Swaps in an antibody Fv against an LTD domain-containing protein

The target is an LTD domain-containing protein from a Deltaproteobacteria bacterium: MAVLAGCERAPLPLECEQIPSGAIAVTEVRGPQSGADTWGQWIEIANTTQESLGLAGLVLEIYKLDGSGRHQMVVRDHDARLDPGEYYVLGRFPPDSPPPHVDWGFEDDFSGDIYTDAVLEVRSCQQLLDRVVWRNLPSEGSLSYDGRLQPDAALNDDDANWCNDRTPSESDGGTQAGLPGTPKEANHPCE

The starting Fv, with heavy (HC) and light (LC) chains each numbered sequentially: VH: EVQLVESGGGLVQPGGSLRLSCAASGFSILKYYMHWVRQAPGQGLEWVAYILAVGGSTSYADSVKGRFTISADTSKNTAYLQMNSLRAEDTAVYYCARLTYIRLRGRATNVMEYWGQGTLVTVSS VL: DIQMTQSPSSLSASVGDRVTITCRASQSIYDFLAWYQQKPGKAPKLLIYSADNLESGVPSRFSGSRSGTDFTLTISSLQPEDFATYYCQQNLWFSPEGTFGQGTKVEIK

The predicted pose of the binder on its target:
């Protein structure tokens, strides 16, 4: 294990939970925004099972459609759990103090923009849990799995089950900017 | 606006077959779990089967597996229950129900929000 | 499999009474419990979802609560139109065995 000055980051967690393929599904992705934005970039996943899942050591790997630009975002919260029907949001924020709509900040692992055309793979203990592919990630709002459907790692492979969520934010006294998506909440139905 | 209308019930002999229909209006059945729930005379509710037309997912109660088949025709916006090898204990009012995905902050649930009025199946010699 | 034990099986009450119906799950189901009302000759009607959330159009005299695996439906002031049978249902995700309780018949004196 080599440590270089000025390049150190936390090692991968030594433990991970064995999670069956399909037990976690990607449900929403919010990429770079074209205007003022306080919501940031983030990825939402859901527990599709009847069991509580431990998320420590969960890995999200993003790469461009040609296979280049690979980055891993790791959940390093030892206490992270996701109960049945719950959602978990990983955002481009510091891990120590993410905003309320984000559960884990991945900025130390990946500080670049979420690609507008990408593959995202979710793994635990090297087991692939879900794989999604998107093109033309919206620059206003989020790419959202149809809120009529329960989260499902097979159904979220079909582009027809996704849409762009451009729902305006509710009034909040002027502290937020940009279209929020539905982080940690049910997605809106795709019309 | 959402409505479900069951049809196809009737009197049938043991060992016979019957096909129930659930015609939906006010929404497309494509992306909703459609359920059948039955209620024997004087008895409680018993879940029977579901289908999700997108993706083709189906499931059945143990009491009907191998005898009943659920299907959907999205062009007619109708779900079907094919009931074969009928038994006296299958006598019931059969309800069609639409599952609605509802979420409070942080967690989601499924509920049978919309129900049809039911169709009676009587299995008797 | 998850079993739902509902009690009482029946009760009689007067208009204006507070009525309480209990449903117990054989294991943890988190908040995945719904309550339904069924009047004679009619389909069930959703009252409460996720243990304690009222469906749109349901009168505020209905409420739900959870303590562990014990769930309670309360009618704070019984009305004549509340004569019905009430069912709980556990509805965990991806379970073909969305299990109903046995039902509680509420009769108005």
């Amino acid at each position: 294990m080599a440590v270089l000055a000025g390049c150190e980051r936390a090692p991968l967690p030594l433990e991970c939970e064995q999670i069956p393929s399909g037990a976690i599904a990607v449900t929403e992705v919010r990429g770079p925004q074209s205007g003022a934005d306080t919501w940031g970039q983030w990825i939402e996943i859901a527990n599709t099972t009847q069991e509580s899942l431990g998320l420590a050591g969960l890995v999200l790997e993003i790469y461009k459609l040609d296979g280049s630009g690979r980055h891993q975002m790791v959940v390093r919260d030892h206490d992270a759990r996701l109960d049945p029907g719950e959602y978990y949001v990983l955002g481009r924020f510091p891990p120590d103090s993410p905003p309320p709509h984000v559960d884990w900040g991945f900025e130390d692992d990946f500080s670049g923009d979420i690609y507008t055309d990408a593959v995202l793979e979710v793994r635990s203990c090297q087991q692939l849990l879900d794989r999604v592919v998107w093109r033309n990630l919206p620059s206003e709002g989020s790419l959202s799995y149809d809120g009529r459907l329960q989260p499902d790692a097979a159904l979220n492979d079909d582009d027809a089950n996704w849409c762009n969520d451009r729902t305006p934010s509710e009034s909040d006294g002027g502290t937020q900017a940009g279209l929020p998506g539905t982080p940690k909440e049910a997605n809106h139905p795709c019309e | 606006e959402v409505q479900l209308v069951e049809s196809g019930g009737g009197l049938v002999q043991p060992g016979g077959s019957l096909r129930l229909s659930c015609a939906a209006s006010g929404f497309s059945i494509l992306k909703y779990y459609m359920h059948w729930v039955r209620q024997a005379p004087g008895q409680g509710l018993e879940w029977v089967a579901y289908i999700l037309a997108v993706g083709g997912s189906t499931s059945y109660a143990d009491s009907v597996k191998g005898r009943f088949t659920i299907s959907a025709d999205t062009s007619k916006n109708t779900a079907y229950l094919q009931m074969n090898s009928l038994r006296a204990e299958d006598t019931a009012v059969y309800y069609c129900a639409r599952l609605t995905y509802i979420r409070l902050r942080g967690r989601a649930t499924n509920v049978m929000e919309y129900w049809g009025q039911g169709t009676l199946v009587t299995v008797s010699s | 499999d998850i079993q739902m034990t509902q009690s009482p099986s029946s009760l009689s009450a007067s208009v204006g009474d507070r009525v309480t119906i209990t449903c117990r799950a054989s294991q943890s189901i988190y908040d995945f419990l719904a309550w339904y009302q069924q009047k004679p000759g009619k389909a069930p009607k959703l009252l409460i979802y996720s243990a304690d959330n009222l469906e749109s159009g349901v009168p505020s005299r209905f409420s739900g609560s959870r303590s562990g695996t014990d769930f309670t439906l309360t009618i704070s002031s019984l009305q004549p139109e509340d004569f019905a049978t009430y069912y709980c249902q556990q509805n965990l995700w991806f379970s073909p065995e969305g299990t109903f309780g046995q039902g509680t018949k509420v009769e108005i004196k």

Every structure and binding outcome here was predicted by computation, not measured.

The first candidate combined HC Tyr32Asp, Tyr101Ala and Arg105Glu. HC Tyr32 had rested on target Arg148, and HC Arg105 grazed target Lys184 and Glu185. HC Tyr101 hydrogen-bonded to target Tyr87 and lay against Gly147, Gln150, Pro151 and Ala186. The predicted effect was much weaker binding. No reliable pose emerged, perhaps because two rings were lost and an acid was placed near target Glu185.

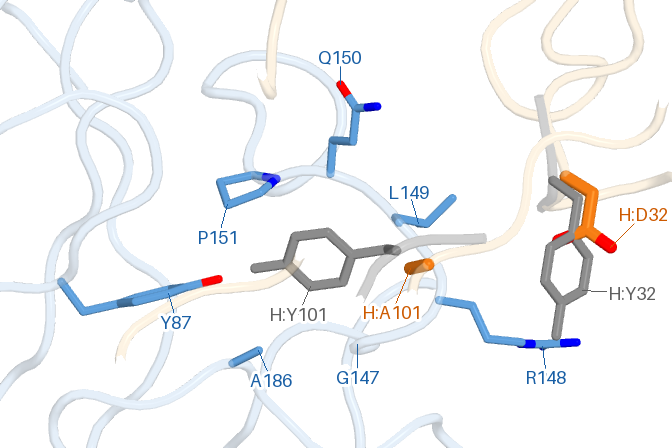
HC Tyr101Ala and Tyr32Asp near target Tyr87, Arg148 and Gln150, with old side chains gray, new ones orange and target residues blue. Throughout, dashed lines are the polar contacts of just the one model drawn; only those that persist from model to model count as bonds in the text.

HC Tyr33Arg and Leu99Glu replaced residues that respectively packed against and brushed target Gln150. Predicted affinity came out far behind the starting design. The complex was too uncertain to read, but burying charges beside a neutral amide could be costly.

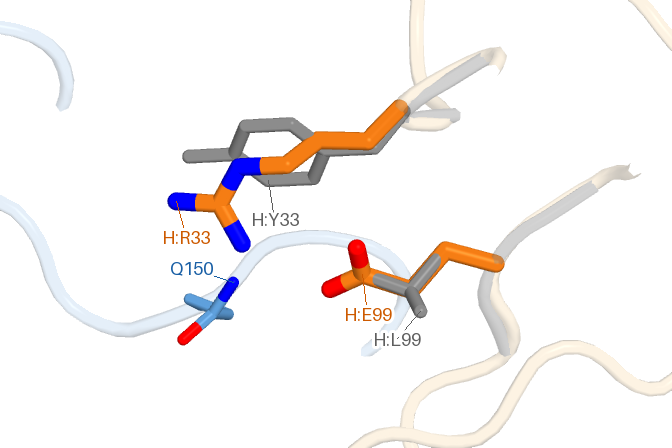
HC Tyr33Arg and Leu99Glu by target Gln150, overlaid on the earlier pose.

HC Tyr33Phe removed the hydroxyl from that same ring, while HC Arg103Asn shortened a side chain lying along target Glu185 and Ala186. According to the prediction, this variant bound far worse than the start. With no dependable pose, I could only suspect that asparagine lacked the reach and charge to suit target Glu185.

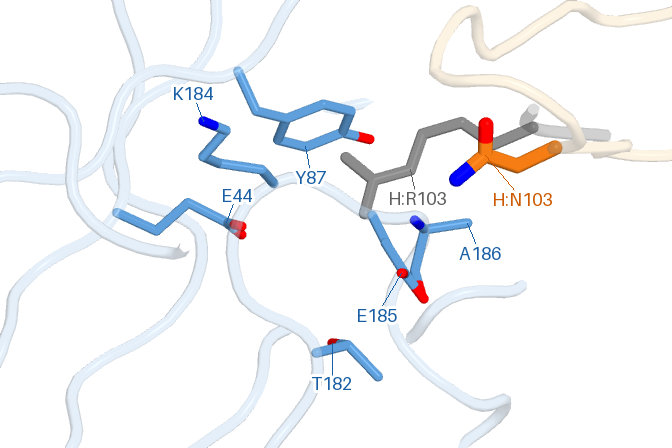
HC Arg103Asn near target Glu185 and Ala186, overlaid on the earlier pose.

HC Tyr101Ile, at the ring bonded to target Tyr87, came with HC Asn110Lys, where the amide packed and hydrogen-bonded against target Gln150. The pair was predicted to make the binder better at holding the target, and it became the best design so far. HC Ile101 packed only on target Gln150, while HC Lys110 kept the hydrogen bond. LC Trp93 gained a backbone bond to that glutamine, though LC Phe94 left target Thr48. The tyrosine was evidently dispensable here, and a smaller hydrophobe may have let the loops settle around target Gln150.

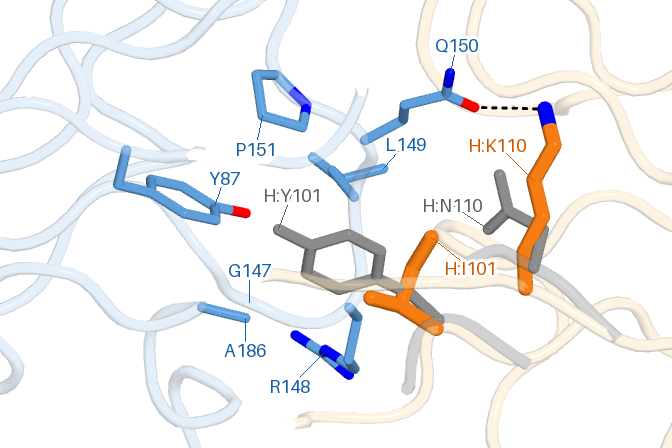
HC Tyr101Ile and Asn110Lys near target Tyr87, Gln150 and Pro151.

Onto this went HC Gly55Ala, HC Gly106Arg and LC Tyr30Asp. HC Gly55 had skimmed target Leu155, HC Gly106 lay loosely by target Tyr87 and Lys184, and LC Tyr30 packed on target Pro84. Modelled binding appeared enhanced, and all three were carried forward. HC Arg106, in CDR-H3, formed a salt bridge with target Asp103 and backbone hydrogen bonds with Tyr87 and Lys184, despite the latter's like charge. LC Asp30 and the LC Phe94 backbone bonded to target Gln50, while HC Ala55 changed little. Anchoring the loop through arginine seemed a plausible reason, though no swap was isolated.

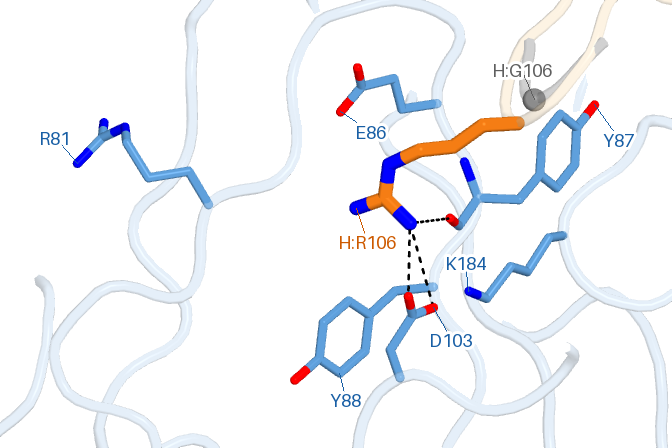
HC Gly106Arg among target Tyr87, Asp103 and Lys184.

HC Arg106Leu, HC Arg107Gln and LC Trp93Leu changed that salt-bridging arginine, its neighbor on target Glu86, and a tryptophan nestled among target Thr48, Pro84, Gly85, Gln150 and Pro151. The computed effect was far weaker binding than the best design so far. No convincing pose remained. Leucine could neither pair with an acid nor, presumably, fill the indole's space.

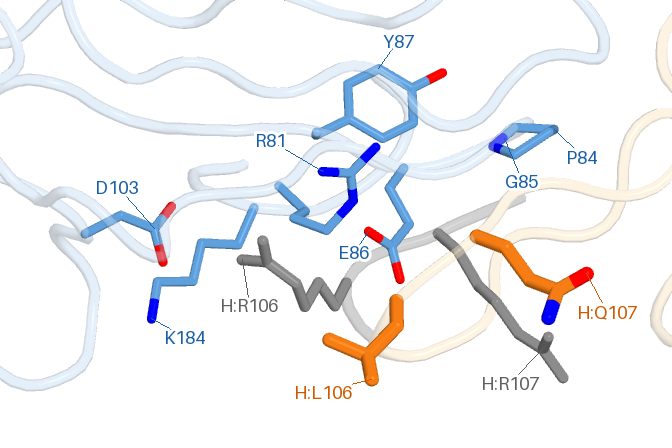
HC Arg106Leu and Arg107Gln near target Glu86 and Asp103, overlaid on the earlier pose.

The next candidate carried HC Lys31Pro, Arg103Glu and Arg106Lys. HC Lys31, in CDR-H1, had paired with target Asp146, packed on Arg148 and Leu149, and hydrogen-bonded to Asn161 and the Ala160 backbone. HC Arg103 and Arg106 paired with target Glu185 and Asp103, respectively. Computed affinity fell far behind, and the pose was unresolved. Proline could not replace the lysine's bonds, and glutamate probably repelled target Glu185, so the milder HC Arg106Lys could not be judged.

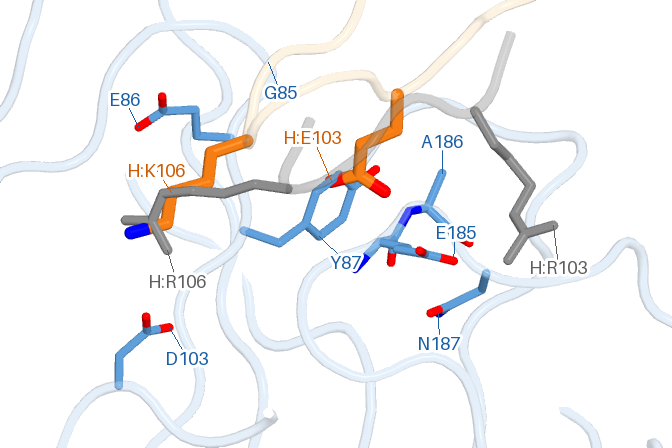
HC Arg106Lys and Arg103Glu near target Asp103 and Glu185, overlaid on the earlier pose.

HC Ile102Lys, LC Asp30Gly and LC Phe94Gln followed. HC Ile102 had no lasting contact, LC Asp30 bonded to target Gln50, and LC Phe94 lay on target Thr49 and Gln50. According to the prediction, the variant bound better, making it the best design so far. Neither HC Lys102 nor LC Gly30 touched the target steadily. LC Gln94 preserved the phenylalanine's contacts and added a hydrogen bond to the target Gln50 backbone, suggesting that an amide suited this polar loop.

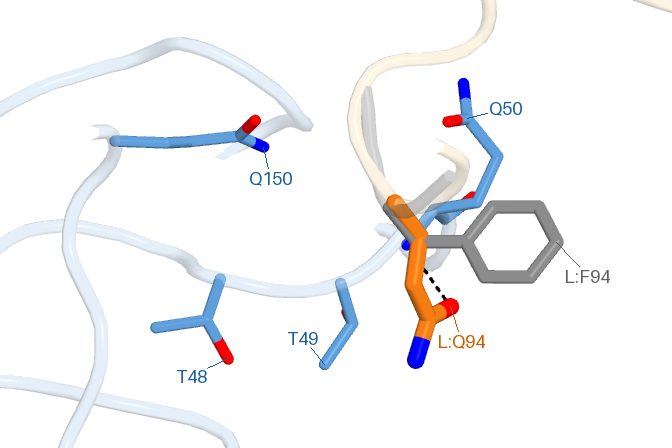
LC Phe94Gln beside target Thr49 and Gln50.

HC Leu104Lys, HC Arg106Tyr and LC Leu92Gln replaced a leucine grazing target Glu185, the arginine on target Asp103 and a leucine against target Gln50. They were predicted to make the binder much worse at holding the target. HC Lys104 found no salt bridge, HC Tyr106 lost both the charge pair and the backbone bonds, and LC Gln92 merely brushed target Pro84. LC Gln94 also lost its added bond. A new salt bridge from HC Arg107 to target Glu86 apparently could not compensate.

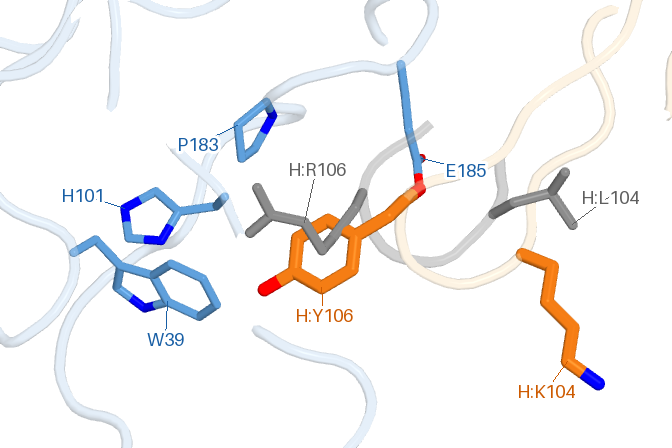
HC Arg106Tyr and Leu104Lys near target Pro183 and Glu185, with the old binder overlaid on the new pose.

HC Lys31Tyr, Arg103Pro and Lys110Pro altered residues bonded to target Asp146, the Ala186 backbone and Gln150, respectively. Predicted binding appeared greatly diminished. HC Tyr31 still packed on target Arg148 and Leu149 but made no polar bonds, and both prolines hardly reached the target. Although HC Arg107 and Ala108 gained contacts, LC Trp93 and Gln94 lost some. The prolines could not donate hydrogen bonds and may have distorted CDR-H3.

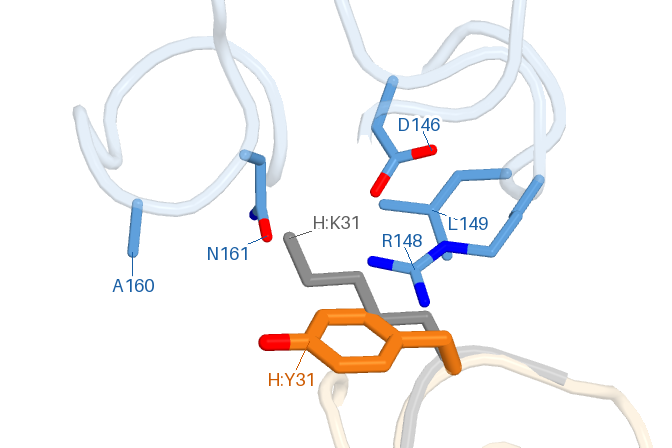
HC Lys31Tyr near target Asp146, Arg148 and Leu149.

HC Tyr32His, Arg106Leu and Arg107Leu changed side chains on target Arg148, Asp103 and Glu86, respectively. The expected effect was much weaker binding, with no trustworthy pose. Hydrophobes were probably poor partners for the two target acids.

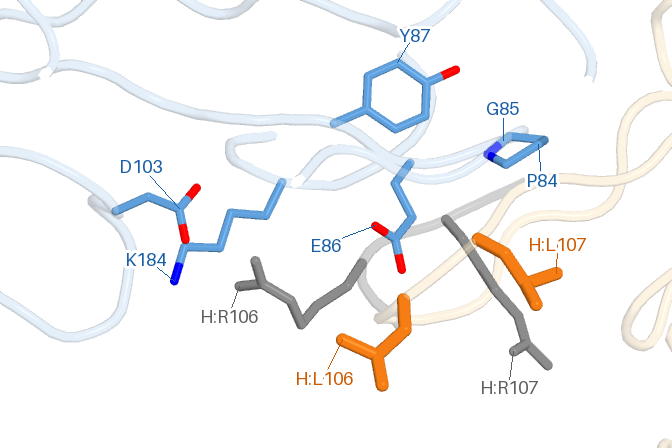
HC Arg106Leu and Arg107Leu near target Glu86 and Asp103, overlaid on the earlier pose.

HC Arg103Tyr and Arg107Ile replaced the arginines on target Ala186 and Glu86. Predicted affinity came out far behind the best design so far. HC Tyr103 packed on target Glu185 and Ala186 and bonded to the Lys184 backbone, but HC Ile107 made only glancing contact. The unchanged HC Arg106 lost its backbone bonds, suggesting that these neighbors had helped position the loop.

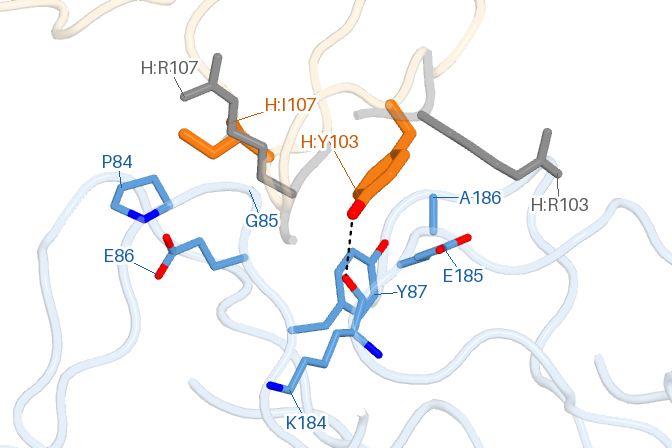
HC Arg103Tyr and Arg107Ile near target Glu86, Lys184 and Glu185.

HC Tyr32Met changed the ring on target Arg148, and LC Gln94Phe reversed the earlier swap beside target Gln50. According to the prediction, this variant bound worse. HC Met32 kept its packing, and HC Tyr33 and Ile101 gained contacts. However, LC Phe94 lacked glutamine's extra hydrogen bond, and LC Trp93 left target Thr48. This fitted a preference for glutamine, although methionine may have contributed.

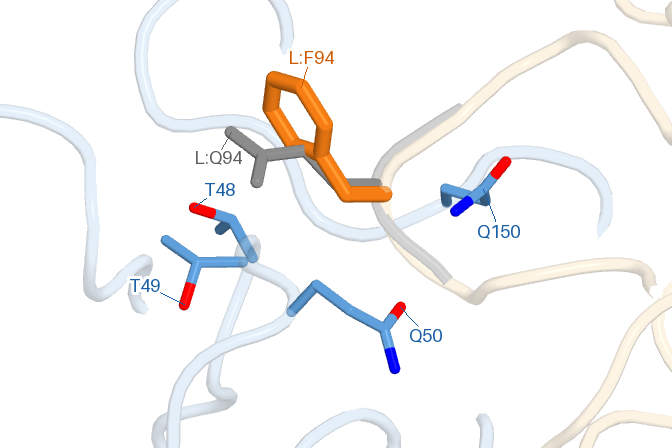
LC Gln94Phe beside target Thr49 and Gln50.

HC Lys31His, Arg103Tyr and Arg107Lys revisited the residues on target Asp146, Ala186 and Glu86. They were predicted to leave the binder far worse at holding the target. HC His31 bonded to target Arg148 but lost the salt bridge, while HC Tyr103 and Lys107 packed on target Glu185 and Gly85. HC Arg106 again lost its backbone bonds, so charge alone at HC position 107 seemed insufficient in this combination.

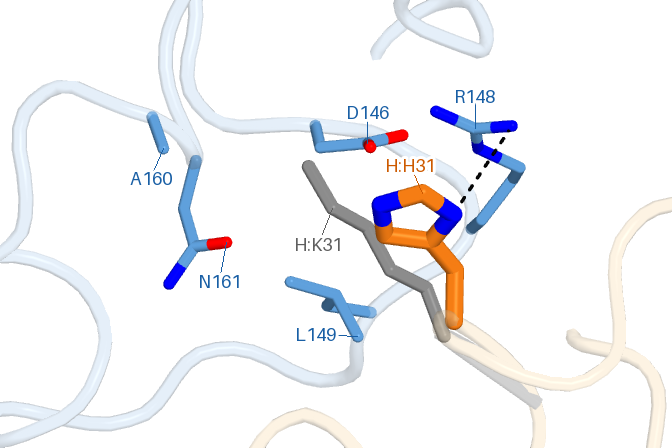
HC Lys31His near target Asp146 and Arg148.

HC Lys31Trp, HC Tyr32Met and LC Gln94Leu replaced residues engaging target Asp146, Arg148 and Gln50, respectively. Modelled binding appeared sharply diminished, and no pose was credible. Removing polar partners from both sides of the interface was a likely cause.

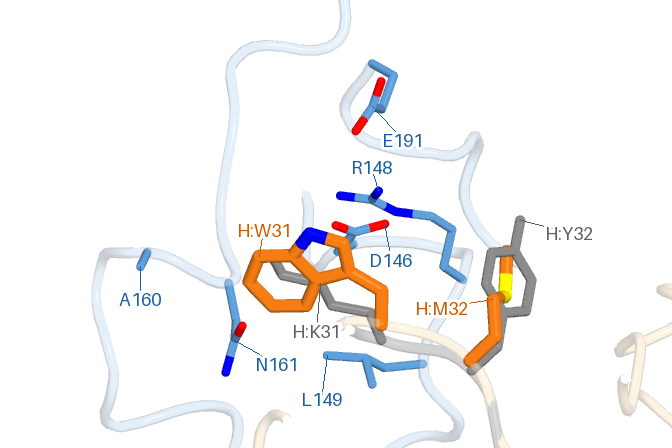
HC Lys31Trp and Tyr32Met near target Asp146 and Arg148, overlaid on the earlier pose.

HC Lys31Arg changed the partner of target Asp146, while LC Phe32Ala removed a ring from target Pro84. The predicted effect was far weaker binding. HC Arg31 retained the bonds to target Ala160 and Asn161 but missed the salt bridge, and it still faced the like charge of Arg148. LC Ala32 lost contact, and HC Arg103 gained a bond to target His188. Either the lost charge pair or the lost ring could explain the result.

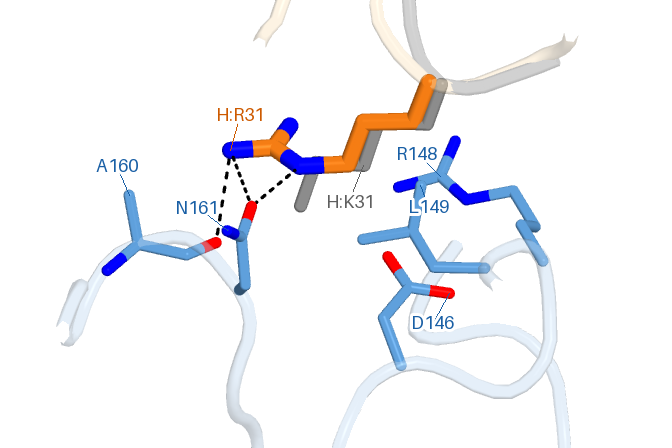
HC Lys31Arg near target Asp146, Ala160 and Asn161.

The best design overall carried HC Gly55Ala, Tyr101Ile, Ile102Lys, Gly106Arg and Asn110Lys with LC Tyr30Gly and Phe94Gln. It had a confidently modelled interface and was predicted to bind far better than the start: VH: EVQLVESGGGLVQPGGSLRLSCAASGFSILKYYMHWVRQAPGQGLEWVAYILAVAGSTSYADSVKGRFTISADTSKNTAYLQMNSLRAEDTAVYYCARLTIKRLRRRATKVMEYWGQGTLVTVSS VL: DIQMTQSPSSLSASVGDRVTITCRASQSIGDFLAWYQQKPGKAPKLLIYSADNLESGVPSRFSGSRSGTDFTLTISSLQPEDFATYYCQQNLWQSPEGTFGQGTKVEIK

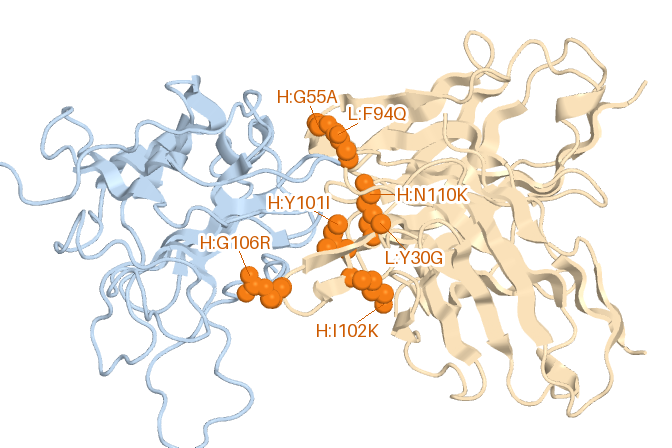
The final complex, with target pale blue, binder pale orange and changed side chains as orange spheres.

Because swaps always came in groups, the preferences at single positions remained inferences. The predictions favored lysine at HC 31 for target Asp146 and arginine at HC 106 for target Asp103. They also favored arginines at HC 103 and 107, which seemed to hold CDR-H3 in place for backbone bonding. Around target Gln150 they favored a compact hydrophobe at HC 101, a hydrogen-bond donor at HC 110 and tryptophan at LC 93. Target Gln50 appeared to suit leucine at LC 92 and glutamine at LC 94, while rings at HC 32 and LC 32 covered target Arg148 and Pro84. The predictions disfavored combinations that removed those basic side chains, put acids near target Glu185, introduced prolines into contacting loops or shrank the rings on target Pro84 at LC 32 and 93.